Researcher: A phenylalanine on one of the target's helices lies in the middle of this site, with arginines close by. The target is a bacterial response regulator receiver protein, and the binder is a 65-residue minibinder.

Target: MSGENGGQVNGGQDGGQNVRTERQPQGRTRVLILDDEPIVCKRLKPAFQKAGYDVETFTDSGAALARVEEAPFDIVITDLKMEGTDGLEFLKRVKARRPETGVIVITGFATLETARESFREGAFDFVAKPFKLKDILDTVARMQQGASKGTATGAGS

Starting binder: QRYLRERLRAAGGDPAARRRQQARLDEAERRLAEQGNPSPQAIRAYSRLWVAYLFGEDIEVELPQ

Here is the predicted structure of the unmutated complex.
């Protein structure tokens, strides 16, 4: 939004009519997606946008980190690379800056060590590639609901 | 580590059930380490155990060979 003038929307008079108050600015849940495979970002972004999320995607970890430092995100979806330091370090930085940000790891380099470290560093979930879009959306929805429920349901035995 | 403890405290749950779930996690880690290079399906099962542990659920998950 360029923020130029509001221009020509005021065609009425002010004399005898009250303008009703507007609603506060709308906030959507903000999602950042980091994956160096552009096809993954191209799959996830439209799916999350259709689900009502505000989405930014990155294929470069440095750019994603800079963005996290500039603005808050509610959800971060990140890959872990074979070199670990990009993705796992990114997870650490995100959680250190905002512990309440939910981080989901989606990776083709899923090992016991990367999964364990991801959960220990605060990941909400860890998903190996290949993945189904619905499974990722369901995990994110569960993460959003967890804040209001307190615990995941186990009662449906 | 600090995030893990905070998450578990917030989830609450029965301490005995949590110990059972932690034991399942420990066993899964041991079995996957013995496999050397666990399949994506095995990693997915391990992740399900972590999520259940963090949510205070008491579930069993079959580890693929």
């Amino acid at each position: 939004m360029s923020g130029e003038n509001g221009g020509q929307v005021n065609g009425g008079q002010d004399g005898g009519q009250n303008v009703r108050t507007e609603r506060q600015p709308q906030g959507r849940t903000r999602v950042l997606i980091l994956d160096d495979e552009p096809i993954v970002c191209k799959r996830l972004k439209p799916a999350f946008q259709k689900a009502g999320y505000d989405v930014e995607t990155f294929t470069d970890s440095g750019a994603a980190l800079a963005r996290v430092e500039e603005a808050p995100f509610d959800i971060v979806i990140t890959d872990l690379k074979m070199e670990g330091t990009d993705g796992l370090e990114f997870l650490k930085r995100v959680k250190a800056r905002r512990p309440e940000t939910g981080v989901i790891v989606i990776t083709g380099f899923a090992t016991l060590e990367t999964a364990r470290e991801s959960f220990r560093e605060g990941a909400f979930d860890f998903v190996a590639k290949p993945f189904k879009l619905k499974d990722i959306l369901d995990t994110v929805a569960r993460m959003q609901q967890g804040a209001s429920k307190g615990t995941a349901t186990g009662a449906g035995s | 580590q600090r995030y893990l403890r905070e998450r578990l405290r917030a989830a609450g749950g029965d301490p005995a059930a949590r110990r059972r779930q932690q034991a399942r996690l420990d066993e899964a880690e041991r079995r996957l380490a013995e496999q050397g290079n666990p399949s994506p399906q095995a990693i997915r099962a391990y992740s399900r155990l972590w999520v259940a542990y963090l949510f205070g659920e008491d579930i069993e998950v079959e580890l693929p060979q």

How do they meet?

Modeller: All structures and outcomes here are computed, not measured. That phenylalanine is F119, and the binder's third helix covers it with S47, W50 and V51. The first helix reaches the target's K95, and the second its L112.

Researcher: The first round is E29A. The binder's E29, in helix 2, grazes the target's L112 and R116. Is the variant predicted to bind more strongly?

Modeller: No, it appears to bind far more weakly, and no reliable placement emerges. Such light contact hardly explains that, though the acid may help by offsetting R116's positive charge.

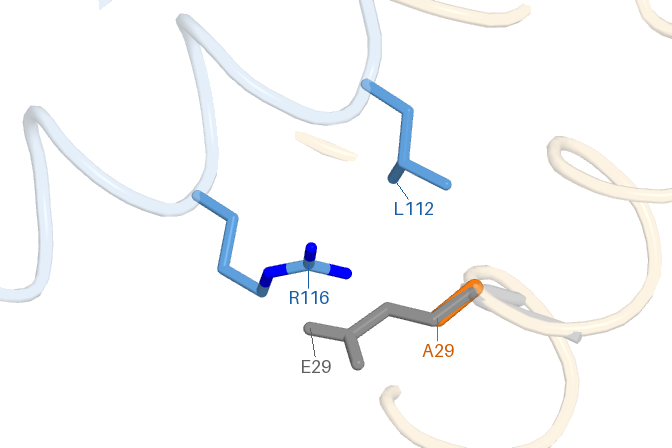
E29A laid onto the earlier pose near L112 and R116, with the old side chain gray, the new one orange and target residues blue. Only one of the repeated predictions is pictured each time, with dashes for its possible hydrogen bonds; a bond that most other predictions lack is treated as absent in the text.

Researcher: The binder's F55, in helix 3, rests against the target's F124. Could F55H weaken the interaction?

Modeller: Unlikely; it is predicted to strengthen it, so F55H joins the running best. Histidine keeps the F124 contact, and its more polar ring may suit a spot near the target's R142.

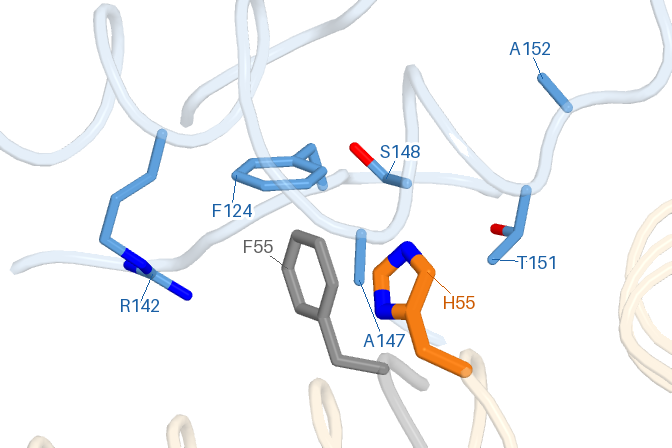
F55H with the target's F124 and R142.

Researcher: W50, also in the binder's helix 3, lies against the target's F119 and R120. Rank W50F against the running best: which binds more strongly?

Modeller: The running best, by a wide predicted margin. The variant finds no dependable pose. Aromatic character alone seems insufficient, perhaps because the smaller, rigid ring cannot fill tryptophan's space.

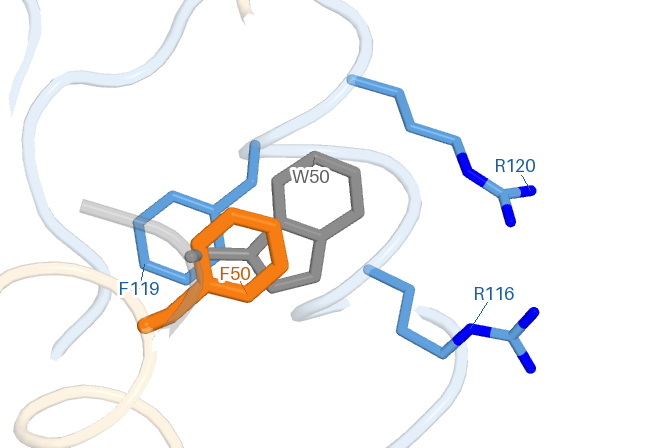
W50F with the target's R116, F119 and R120.

Researcher: The binder's S47, in helix 3, touches the target's F119 and hydrogen-bonds to the backbone of F126. After S47D, does binding go down?

Modeller: Yes, predicted binding falls steeply, and the complex becomes uncertain. Aspartate probably forces a charge into a snug space beside F119, near the target's own acidic D125.

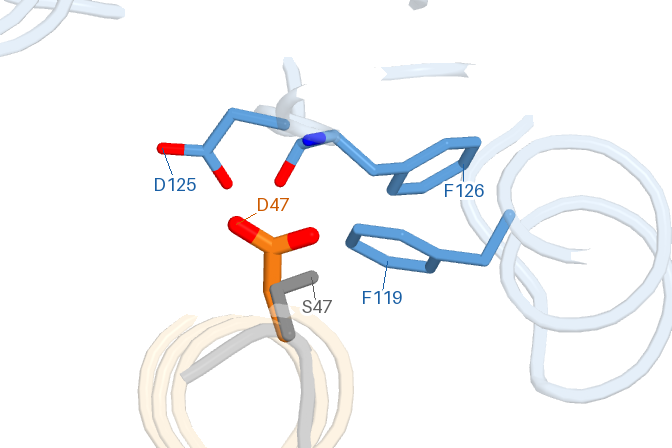
S47D laid onto the earlier pose, with the target's F119, D125 and F126.

Researcher: E57 sits in a binder loop without lasting target contact. Is E57R predicted to strengthen or weaken binding?

Modeller: Neither; predicted binding stays about the same, and E57 is kept. Arginine finds no stable partner either, which probably explains why reversing the charge matters so little here.

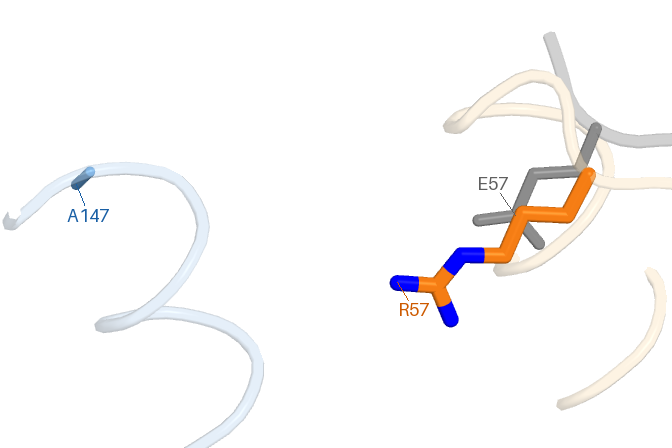
E57R with the target's A147.

Researcher: The binder's Y46, in helix 3, covers the target's L112, A115 and R116. Is Y46T predicted to bind more strongly?

Modeller: No, it appears much weaker, with no trustworthy docking. Threonine is probably too short to cover that patch, and its branched side chain is less favorable in a helix.

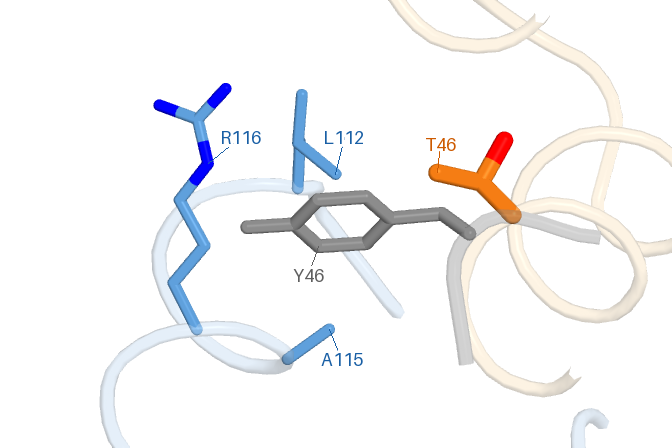
Y46T with the target's L112, A115 and R116.

Researcher: Back to the binder's W50, against the target's F119 and R120. Could W50E weaken the interaction?

Modeller: Yes, the predicted loss is large, and the binder has no convincing position. Despite the nearby arginines, a carboxylate is probably a poor cover for F119's nonpolar ring.

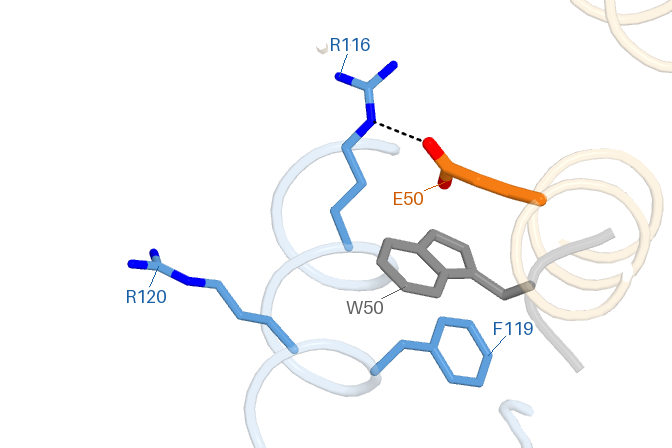
W50E with the target's R116, F119 and R120.

Researcher: The binder's I43, in helix 3, nestles against the target's A110, T111 and F126. Which binds more strongly, I43V or the running best?

Modeller: The running best is predicted to. Valine keeps A110 and F126 but loses T111, suggesting that isoleucine's extra carbon helps fill this pocket.

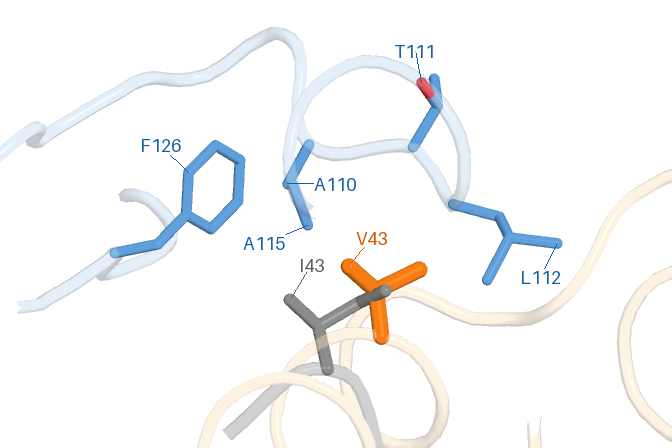
I43V with the target's A110, T111 and F126.

Researcher: With W50M, replacing the binder's tryptophan over the target's F119 and R120, does binding go down?

Modeller: No, predicted binding stays level, and the running best keeps W50. Methionine holds F119 but not R120, while the binder's R44 gains contact with the target's V127 and a salt bridge to D135. A flexible nonpolar chain may adapt to F119 where phenylalanine and glutamate cannot, and the R44 contacts may compensate too.

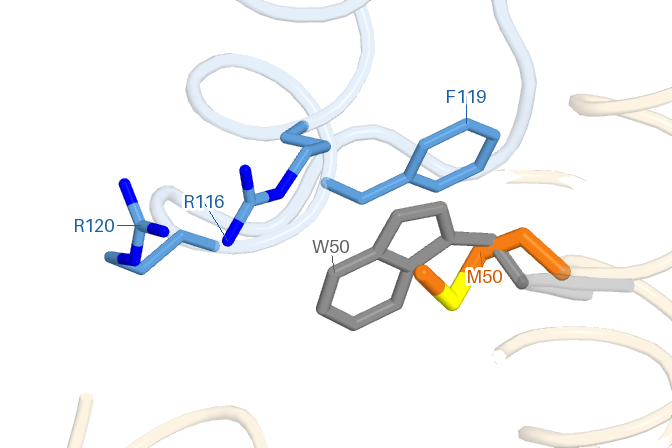
W50M with the target's R116, F119 and R120.

Researcher: In the running best, R44 of helix 3 forms a salt bridge with the target's D125 and a hydrogen bond with T139. Is R44N predicted to strengthen or weaken binding?

Modeller: It is predicted to strengthen it, and R44N is carried forward alongside F55H. Asparagine trades those partners for a hydrogen bond to the backbone of the target's A128, and the binder's R7 gains one to the backbone of A123. A short amide meeting the strand may seat the helix better than a long, mobile arginine.

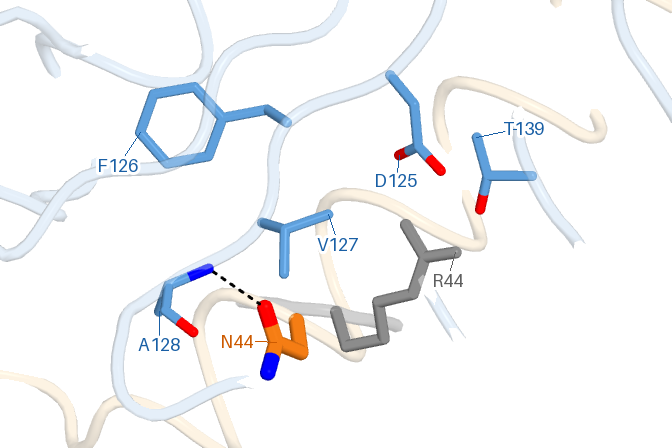
R44N with the target's D125, A128 and T139.

Researcher: The binder's E29 now leans on the target's L112. Is E29F predicted to bind more strongly?

Modeller: No, it appears weaker. Phenylalanine touches both L112 and R116. Elsewhere, the binder's R48 pairs with D125, W50 reaches R116 and L54 meets F119. Those gains don't explain the decline, but both alanine and phenylalanine remove an acid near R116, so charge may matter.

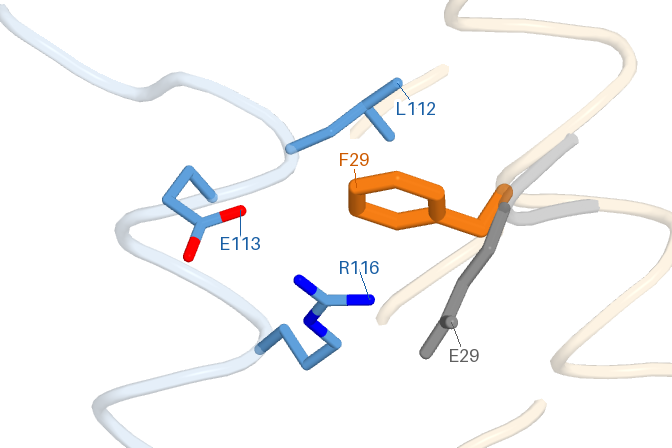
E29F with the target's L112, E113 and R116.

Researcher: The binder's H55 sits against the target's F124. Could H55E weaken the interaction?

Modeller: Unlikely; it should strengthen it by prediction, and the running best now carries R44N/F55E relative to the start. Glutamate only brushes F124. The binder's Y3 gains the target's E121, and W50 gains R116 as Y46 loses it. An acid may suit the neighborhood of R142, although E55 makes no salt bridge there.

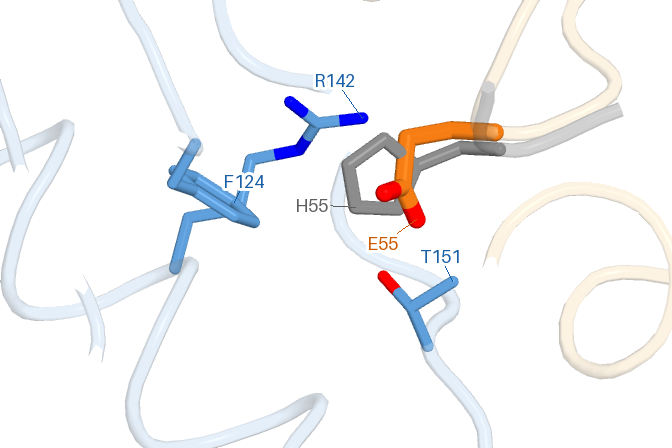
H55E with the target's F124, R142 and T151.

Researcher: Rank E55R, replacing that lightly touching glutamate beside the target's F124, against the running best.

Modeller: The running best has the stronger predicted binding. Arginine sits near the target's R142, and the like charges probably repel. Three binder contacts also vanish: L4 with R120, R7's hydrogen bond to the F124 backbone, and E29's salt bridge with R116.

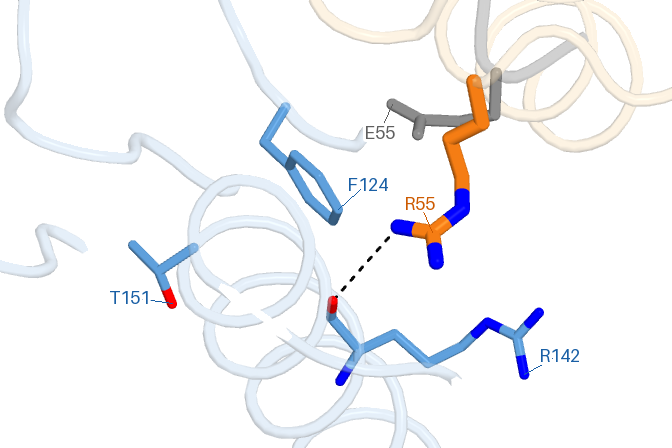
E55R with the target's F124, R142 and T151.

Researcher: The binder's I43 still contacts the target's A110, T111 and F126. After I43F, does binding go down?

Modeller: Yes, it is predicted to drop. Phenylalanine keeps A110 and T111 but loses F126, although the binder's L4 gains F119 and its P40 gains K129 and P130. With valine also weaker, the pocket seems to prefer isoleucine's size and shape.

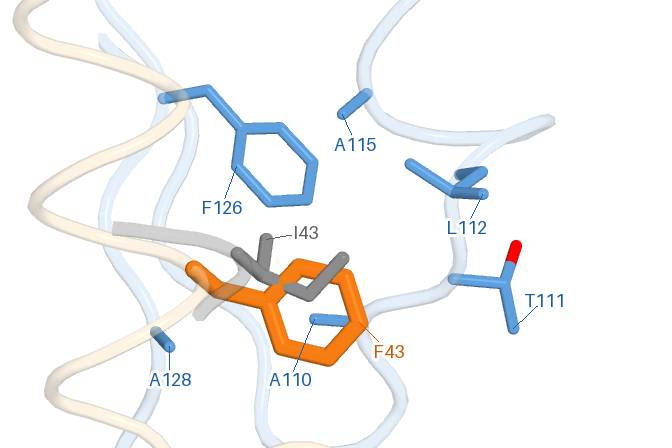
I43F with the target's A110, T111 and F126.

Researcher: Is E55M, at the binder glutamate that skims the target's F124, predicted to strengthen or weaken binding?

Modeller: It is predicted to weaken it. Methionine lies against F124 and R142, and the binder's Y46 regains R116. However, Y3 loses E121, W50 loses R116, and R7 loses its bond to the F124 backbone. Closer local contact apparently cannot replace the acid.

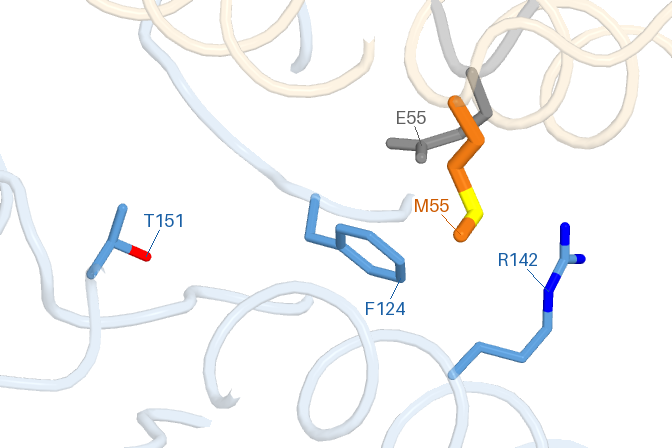
E55M with the target's F124, R142 and T151.

Researcher: The binder's S47 now touches the target's F119 and F126 and bonds to the F126 backbone. Is S47R predicted to bind more strongly?

Modeller: No, it appears far weaker. Arginine keeps all those contacts and adds a salt bridge with D125, while the binder's L54 gains F119, so the contacts don't account for it. As with aspartate, a larger, charged side chain may be costly in this tight space.

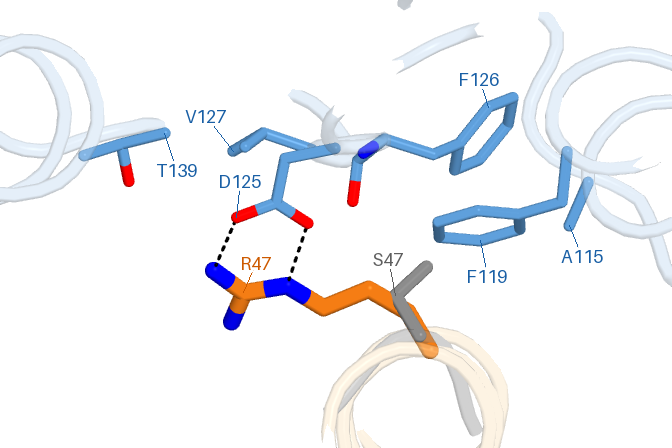
S47R with the target's F119, D125 and F126.

Researcher: R7, in the binder's helix 1, lies along the target's F124 and hydrogen-bonds to the backbones of A123 and F124. Could R7E weaken the interaction?

Modeller: Yes, the prediction is weaker binding. Glutamate holds no lasting contact, and the pose moves, with the binder's Y3 leaving K95, E121 and G122. Its R9 picks up F124, Y46 regains R116 and R48 pairs with D125, evidently without compensating. Arginine can donate hydrogen bonds to backbone carbonyls and glutamate cannot, so helix 1 probably loses an anchor.

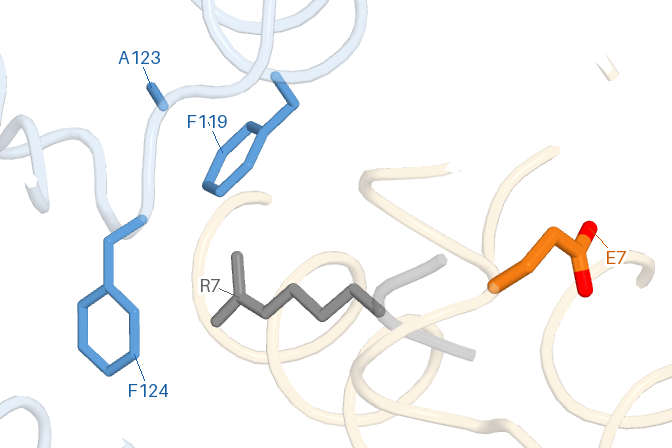
R7E with the target's F119, A123 and F124.

Researcher: The binder's L4, also in helix 1, rests on the target's R120. Which binds more strongly, L4A or the running best?

Modeller: The running best is expected to. Alanine merely grazes F119, and the binder's Y3 loses E121. Leucine probably steadies the helix by reaching the nonpolar stem of R120.

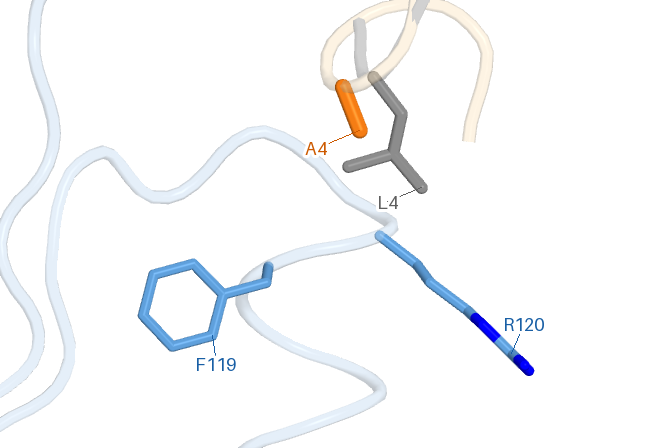
L4A with the target's F119 and R120.

Researcher: With E55Y, at the binder's light contact with the target's F124, does binding go down?

Modeller: Yes, predicted binding declines. Tyrosine settles against F124 and Y46 regains R116, but the same Y3, R7 and W50 contacts disappear as with methionine. Again, the negative charge seems worth more than fuller contact with F124.

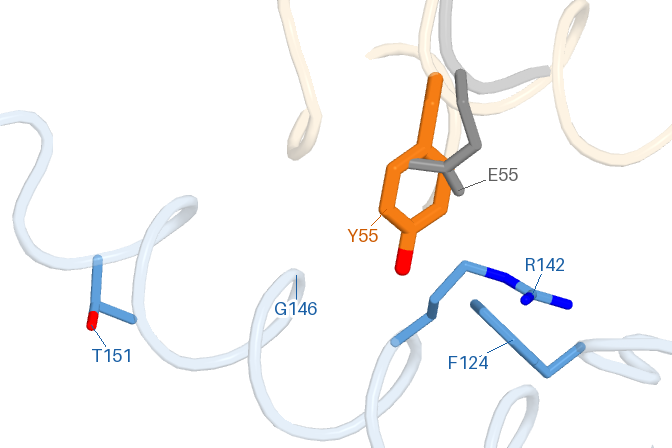
E55Y with the target's F124, R142 and T151.

Researcher: Which design is best overall?

Modeller: R44N/F55E, which has a confidently modelled interface and is predicted to bind far better than the start.

Final binder: QRYLRERLRAAGGDPAARRRQQARLDEAERRLAEQGNPSPQAINAYSRLWVAYLEGEDIEVELPQ

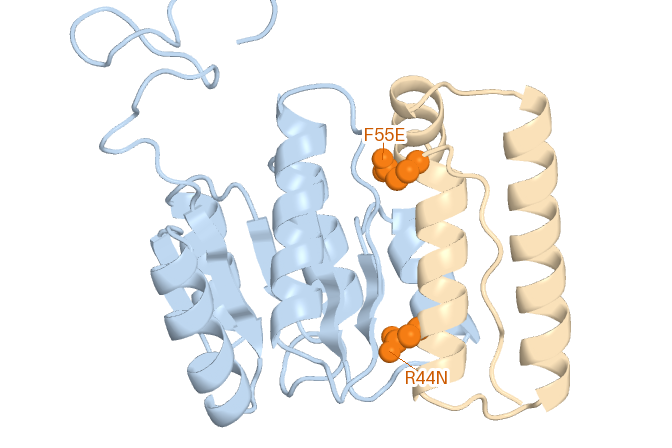
The final complex, with the target pale blue, the binder pale orange and the side chains that differ from the start as orange spheres.

Researcher: What does this target want from a binder?

Modeller: The predictions favor a close-fitting helix 3, with isoleucine at 43 against the target's A110, T111 and F126, tyrosine at 46 over L112 and A115, and tryptophan at 50 over F119, where methionine is comparable. They also favor short polar side chains that bond to the target's backbone: serine at 47 for F126 and asparagine at 44 for A128.

Around that core, they favor binder arginine at 7 for the A123 and F124 backbones, leucine at 4 against R120, and glutamates at 29 and 55, near R116 and R142. The binder's E57 also pairs with R142 in the final model, though reversing its charge makes little predicted difference in an earlier design.

They disfavor charged residues at binder position 47, phenylalanine or glutamate at 50, shortening 4 or 46, resizing 43, an acid at 7, and giving up the acids at 29 and 55, even for side chains that touch more of the target.